The target is a DUF4286 domain-containing protein from Parapedobacter.

Target sequence: MYLYNATLIAESDIGETVRTYLTERLVYEAEGGGTDLFFLEMLDSPHDGVTYCIQLRAENRDAITLFQETHLAAIRTQLETAYAGKILFFDSIMKYLNS

Starting nanobody, numbered sequentially: QVQLVESGGGLVQAGGSLRLSCAASGSFSSVLQMGWYRQAPGKQREVVATSSDSGIPYYADSVKGRFTISRDNDKNTVDLQMNNLKPEDTADYYCRAFVLPSPWLVESYWGQGTQVTVSS

The two are predicted to dock like this:
Amino acid sequence: MYLYNATLIAESDIGETVRTYLTERLVYEAEGGGTDLFFLEMLDSPHDGVTYCIQLRAENRDAITLFQETHLAAIRTQLETAYAGKILFFDSIMKYLNS
Amino acid sequence: QVQLVESGGGLVQAGGSLRLSCAASGSFSSVLQMGWYRQAPGKQREVVATSSDSGIPYYADSVKGRFTISRDNDKNTVDLQMNNLKPEDTADYYCRAFVLPSPWLVESYWGQGTQVTVSS
């Protein structure tokens, strides 16, 4: 069992617009019979702006790779093109050790 | 520690071209956004161009169509090709990079600056 986390830091002036876009975009992914997909805001972030996380719990790494190459790639392209210079993105994959 | 080393500045006549280069080195897991900023004497530092780690560029309106940013993720370098230079482009140019020293903390670093002078 794996957890994929993508972190997106948006400048304050676009924070609400980015949230609206991600909320709508990730609703379609969840309704499509996806695995455990979560959209979160980081509280008490040390970074300026608004920090969002997109998390995917998956049984295997192939499911994470597919999500990265399809939905996440499209999200990054849309947001980084529309808000060039105002978006920072990074991610990680973790393995559950207690399940 | 992260270090940014700039090069390529100098004196050029109006209408001329220069290419700036910046290399990031040091202790980090990855480099996110890299970009170029400039500061003219008596003015605030302003963004010129940035490139995301996926290669999506941003340009200030004053340089669109004249400047091109490019990036090499294998070498952690970002270059700025400056064409059709104007006296208004005269400034100290600074490289900036956002990096991950750890998986959950973003830090930014500045280079020492390189002077660009455009004579009329």

All structures and binding outcomes described here were predicted by computer, and none was measured in an assay.

The first candidate combined D53N/V106I. The nanobody's Asp53, in CDR2, formed a salt bridge with target Arg76 while lying near the like-charged Glu80, and Val106, in CDR3, packed against target His47 and Phe90. The pair ranked worse than the starting design, which remained the reference, the best design so far. Asn53 offered Arg76 only a hydrogen bond, Ile106 exchanged His47 for target Ile9, and the binder's Gln33 lost its hydrogen bond to the target backbone. Giving up the salt bridge may have cost more than easing the repulsion gained, though neither substitution was tried alone.

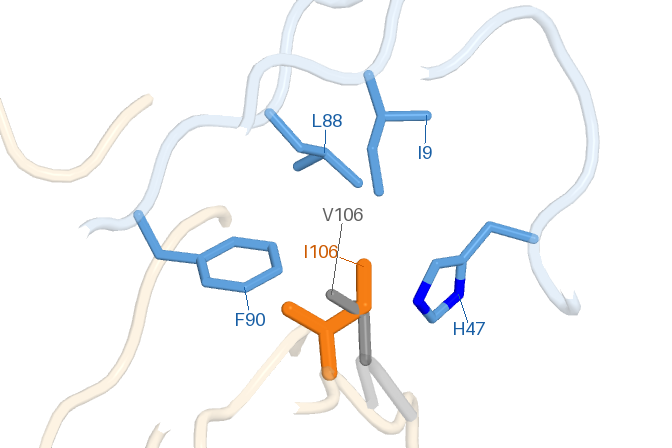
V106I beside target Ile9, His47, Leu88 and Phe90, with the old side chain in gray, the new one in orange and target residues in blue. Each close-up shows one of several predicted models, with close polar atoms joined by dashes; the discussion ignores those that don't recur across predictions.

I56L altered a CDR2 isoleucine resting against Glu80 on a target helix. Predicted affinity fell. Leucine touched the same residue, so the contacts alone do not explain the drop.

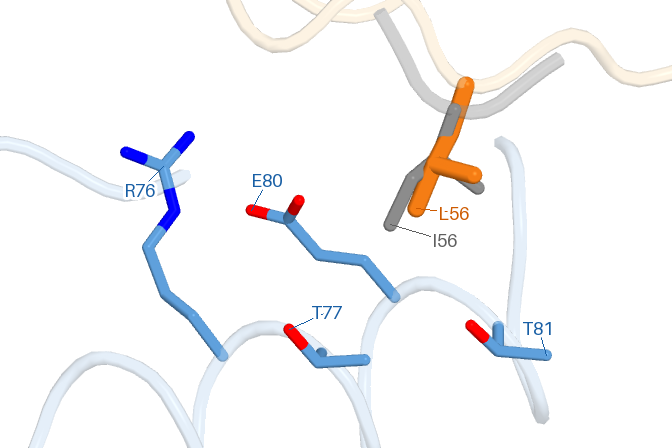
I56L near target Arg76, Thr77, Glu80 and Thr81.

In CDR3, L100F replaced a leucine that lay against Phe90 on a target strand. The candidate ranked far worse and could not be placed on the target reliably. Aromatic rings often pair well, but a rigid phenyl group may have suited this spot less than leucine did.

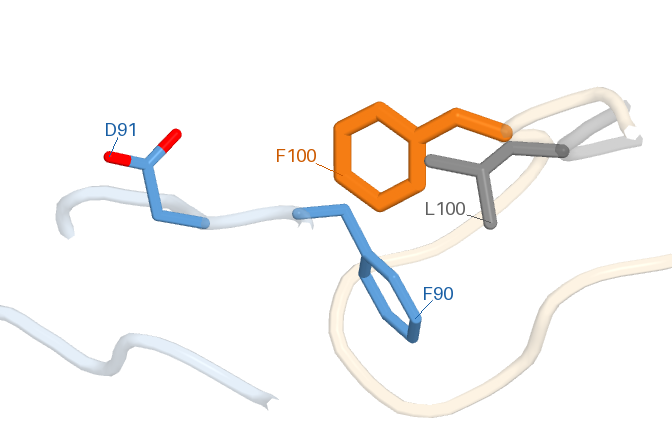
L100F beside target Phe90 and Asp91.

S54G removed a CDR2 hydroxyl that hydrogen-bonded to target Glu80. It was computed to be strongly unfavorable, and no dependable binding mode emerged. Glycine both deletes that bond and loosens the backbone, and either could have unsettled the loop.

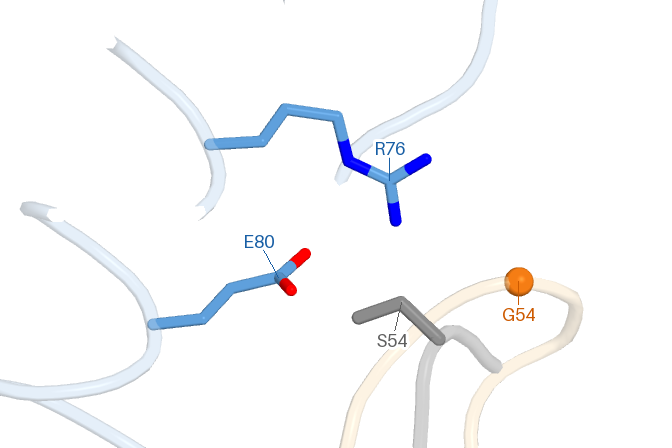
S54G near target Arg76 and Glu80.

Next came Q33Y, in CDR1, where glutamine hydrogen-bonded to the backbone of target Gly85 and packed on Leu88. The modelled interface deteriorated sharply, leaving the nanobody's position uncertain. A slim, flexible amide can reach backbone atoms in a way that bulky tyrosine probably could not.

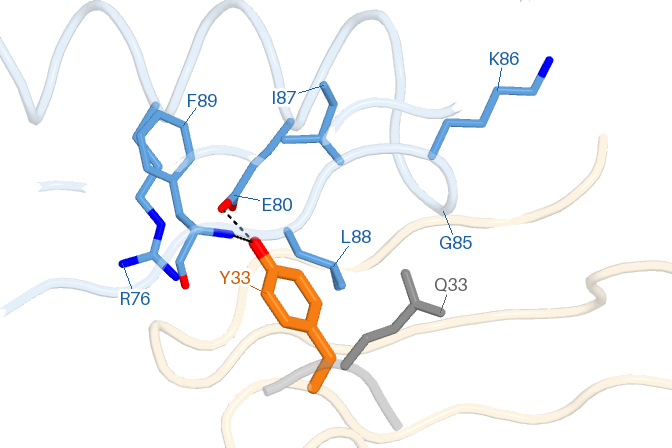
Q33Y among target residues including Gly85, Ile87 and Leu88.

L105Y changed a CDR3 leucine that only grazed Pro46 and His47 in a target loop. Predicted affinity rose, and this candidate became the reference. The tyrosine itself made just a faint contact with target Phe90, so its contacts at this stage gave no clear reason for the gain.

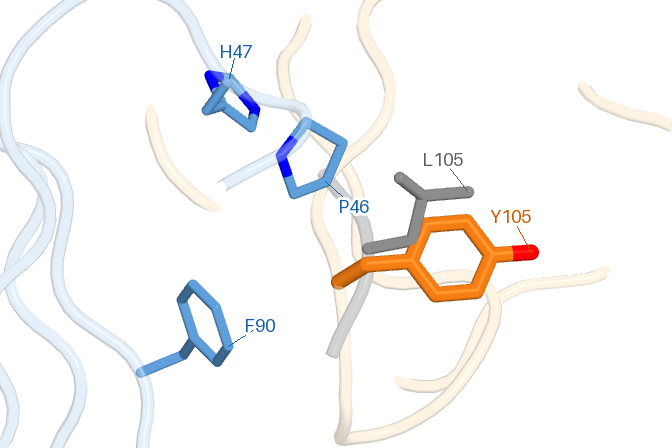
L105Y near target Pro46, His47 and Phe90.

I56F/L100F put aromatic rings in place of the side chains that met target Glu80 and Phe90, respectively. Together they were predicted to diminish binding greatly. Phe56 spread across target Glu80, Thr81 and Ala84, Phe100 stayed on Phe90, and new contacts appeared with target Thr7, Met42 and Gly85. However, the binder's Gln33 lost its bond to the Gly85 backbone. A wider footprint was not enough, and L100F, already damaging alone, was the likelier culprit.

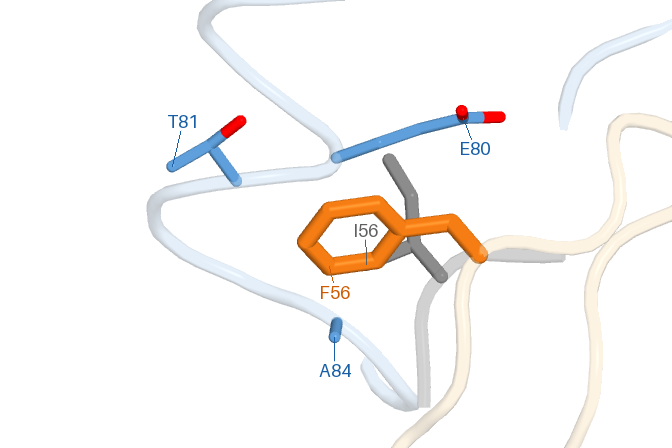
I56F with target Glu80, Thr81 and Ala84.

Y58A/P101I shrank a CDR2 tyrosine that packed on target Ala84 and replaced a CDR3 proline with no stable target contact. The modelled interface improved, and both substitutions were carried forward. Ala58 sat against target Thr81 and Ala84, while Ile101 still had no steady partner.

The surrounding contacts rearranged. The binder's Gln33 switched its hydrogen bond to the backbone of target Ile87, framework Val47 met target Ala84, and Ile56 reached target Arg76. The binder's Asp53 no longer lay close to target Glu80, and Ser54 lost its bond to that residue, which was therefore dispensable in this pose. Removing the ring may have let the nanobody settle differently, but losing the proline could also have reshaped CDR3.

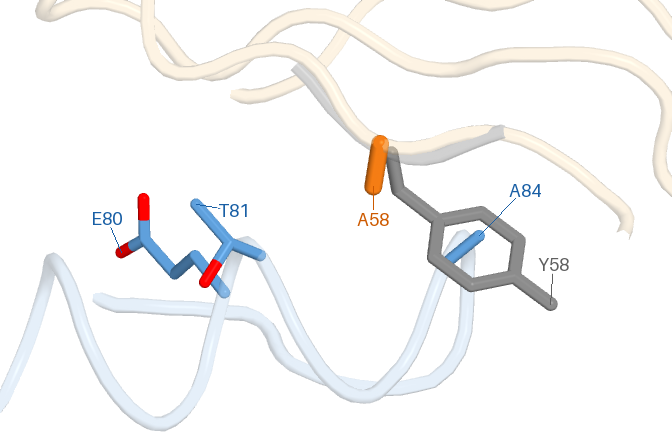
Y58A near target Glu80, Thr81 and Ala84, with the old binder laid onto the new pose.

I101P/Y105L restored two original CDR3 residues. In the reference, Ile101 had no lasting contact, whereas Tyr105 now packed on target Pro46 and His47. This candidate ranked much worse. Pro101 likewise found no steady partner, and Leu105 merely brushed His47, suggesting that the tyrosine ring covered that loop better. Because only Y58A remained, that substitution could not by itself account for the progress so far.

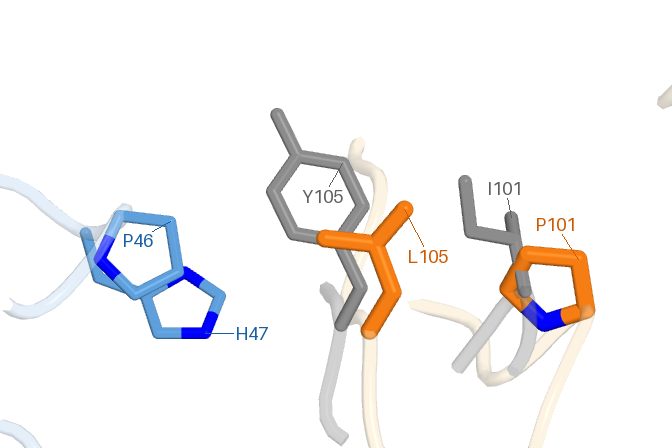
Y105L and I101P, shown with target Pro46 and His47.

W104Q swapped out a CDR3 tryptophan that lay on target Asn5 and Met94. The change was computed to be unfavorable. Glutamine left both partners and only skimmed target His47 and Phe90. The binder's Leu32 and Val106 picked up target Leu88 as Gln33 stopped packing on it. The broad indole ring probably covered a surface that a smaller side chain could not.

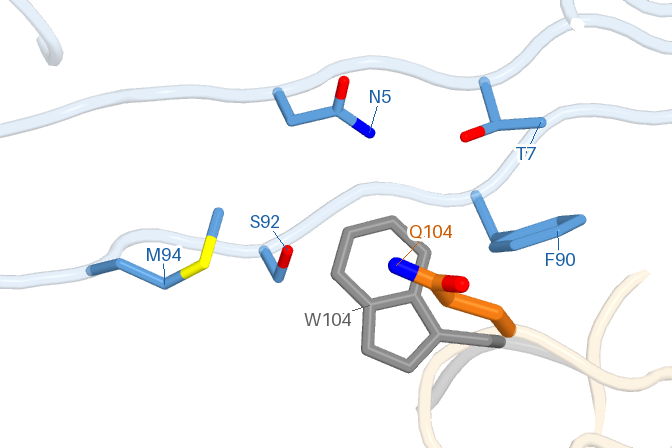
W104Q near target Asn5, Thr7, Phe90, Ser92 and Met94.

S52V/Y59F removed two hydroxyls from CDR2. Ser52 was hydrogen-bonded to target Glu80 in the reference, and Tyr59 lightly touched target Ala84. Predicted affinity fell steeply. Val52 made only glancing contact with target Glu80 and Ile87, and Phe59 had no stable contact. Also gone were the binder's Asp53 salt bridge, the Gln33 bond to the target backbone and the Val47 packing. Valine cannot donate a side-chain hydrogen bond to a carboxylate, making S52V the more plausible cause, although it was not isolated.

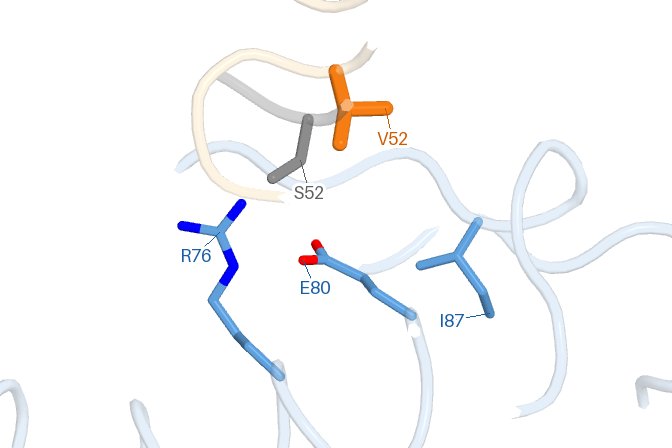
S52V beside target Arg76, Glu80 and Ile87.

P57Y exchanged a CDR2 proline that just reached target Thr81. The ranking was essentially unchanged, and the reference kept its proline. Tyrosine touched Thr81 just as lightly, as might be expected at the edge of an interface.

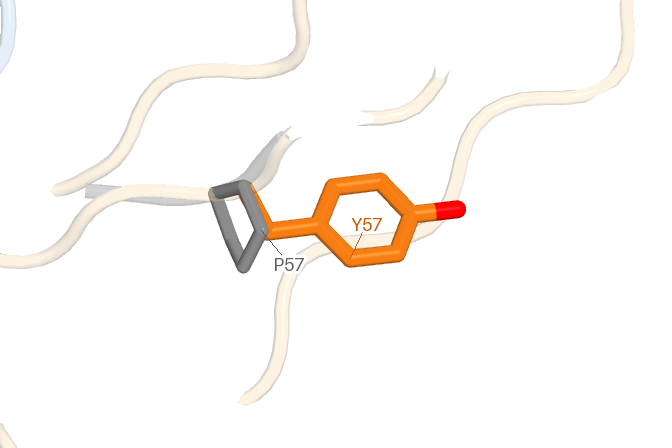
P57Y, with no target residue close enough to be drawn.

L32H/Y105W changed the CDR1 leucine on target Phe90 and the CDR3 tyrosine on target Pro46 and His47. The modelled interface deteriorated badly. His32 kept Phe90 and added a hydrogen bond to the backbone of target Phe89, but Trp105 held only Pro46. Although the binder's Val106 gained target Leu88, its Ser52 lost the bond to Glu80 and its Ile56 came off Arg76 and Glu80. One or both substitutions may have shifted the nanobody enough to loosen CDR2 from the helix.

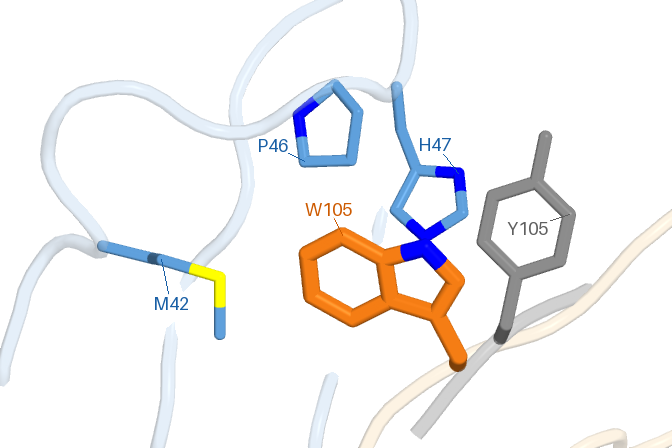
Y105W with target Met42, Pro46 and His47.

T50Y/W104L enlarged a CDR2 threonine that skirted target Ala84 and Gly85, and shrank the tryptophan on target Asn5 and Met94. The combination was predicted to diminish binding substantially. Tyr50 packed against Ala84 and Gly85, but the binder's Ile56 lost target Arg76. Leu104, like glutamine before it, abandoned the tryptophan's partners and only grazed target His47 and Phe90. That fits a need for ring size rather than greasiness alone at 104, though T50Y may have shared the blame.

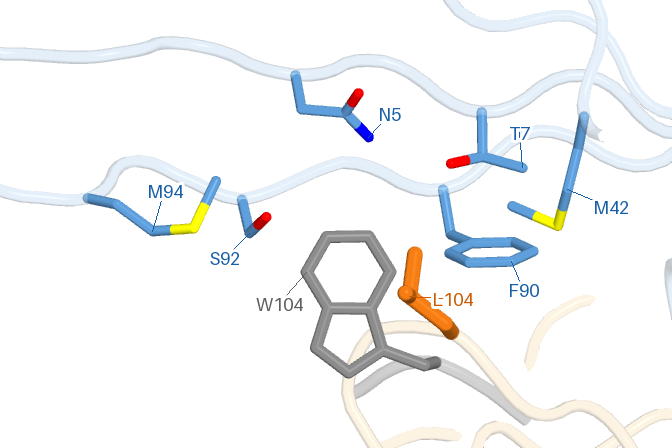
W104L near target Asn5, Met42, Phe90 and Met94.

L32I moved the branch point of the CDR1 side chain that rested on target Phe90. It was predicted to boost binding and joined the reference. Isoleucine packed on both Leu88 and Phe90, and the binder's Trp104 gained contact with target Met42. Leu88 and Phe90 lie two apart on a strand and so present a shared hydrophobic face, which the beta-branched shape apparently fitted better.

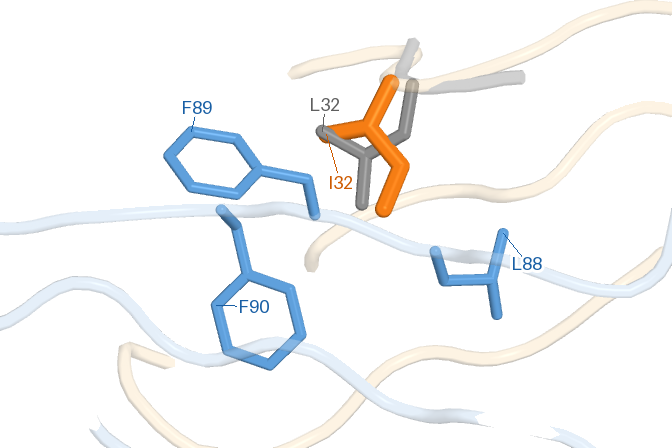
L32I against target Leu88, Phe89 and Phe90.

Y105P/V106W altered adjacent CDR3 residues. Tyr105 covered target Pro46 and His47, while Val106 hydrogen-bonded through its backbone to His47 and packed on target Phe90. The result ranked far below the reference. Trp106 reached target Ile9, His47, Leu88 and Phe90, but the backbone bond disappeared and Pro105 lost Pro46. Proline's constraint or tryptophan's bulk may have distorted the loop, outweighing the extra packing.

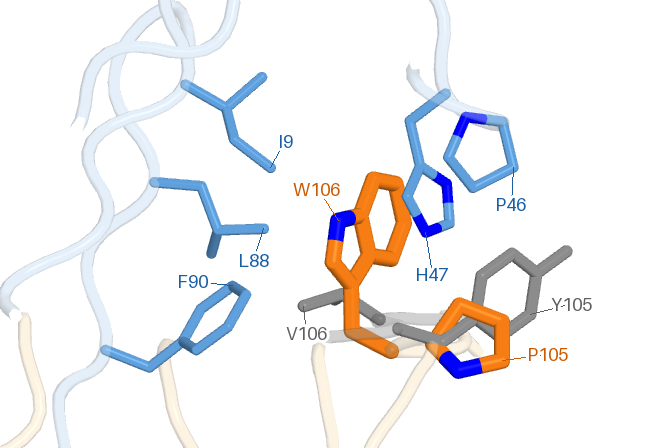
V106W and Y105P with target Ile9, Pro46, His47, Leu88 and Phe90.

I56L was then revisited, with the isoleucine now lying on target Thr77 instead of Glu80. Predicted affinity stayed about level, and the substitution was not kept. Leucine retained Thr77 and added target Thr81. The same swap had been unfavorable in the starting design, so its effect seemed to depend on where CDR2 sat along the helix.

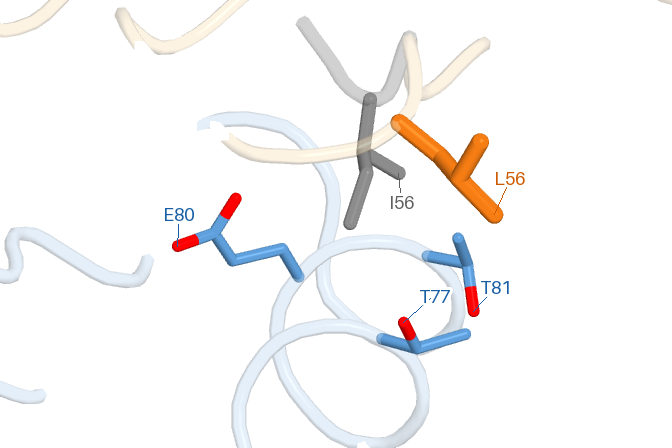
I56L beside target Thr77, Glu80 and Thr81.

The best design overall carried L32I/Y58A/P101I/L105Y. It ranked far better than the starting nanobody, and its interface was predicted with confidence.

Final sequence: QVQLVESGGGLVQAGGSLRLSCAASGSFSSVIQMGWYRQAPGKQREVVATSSDSGIPAYADSVKGRFTISRDNDKNTVDLQMNNLKPEDTADYYCRAFVLISPWYVESYWGQGTQVTVSS

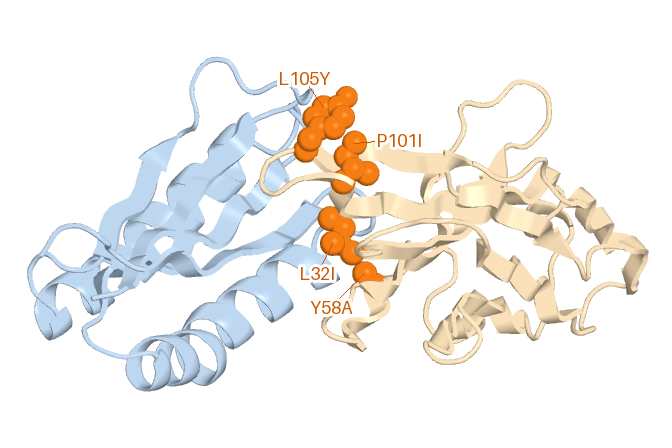
The whole final complex, with the target in pale blue, the binder in pale orange and the side chains that differ from the start as orange spheres.

On the target's Leu88 and Phe90 patch, the predictions favor closely fitting hydrophobic side chains: the binder's Ile32, Leu100 and Val106, along with Phe98, which was never varied. They favor glutamine at binder position 33 to hydrogen-bond with the target backbone, tryptophan at 104 to cover target Asn5 and Met42, and tyrosine at 105 against target Pro46 and His47, with the Val106 backbone also bonding to His47.

Along the helix, the preferred design paired the binder's Asp53 with target Arg76 and Ser52 with target Glu80, and set a branched aliphatic residue at 56 against Thr77. The binder's small Ala58 and framework Val47 met target Ala84, although the benefit of Ala58 was seen only together with Ile101. Position 57 tolerated a large side chain without gain.

The predictions argue against tyrosine at binder position 33, phenylalanine at 100, glycine at 54 and smaller side chains at 104. Less certainly, because those substitutions came in pairs, they also disfavor removing the hydroxyl at 52 or the charge at 53, and adding bulk at 106. Extra contacts repeatedly failed to pay off in candidates that also lost a hydrogen bond to the target.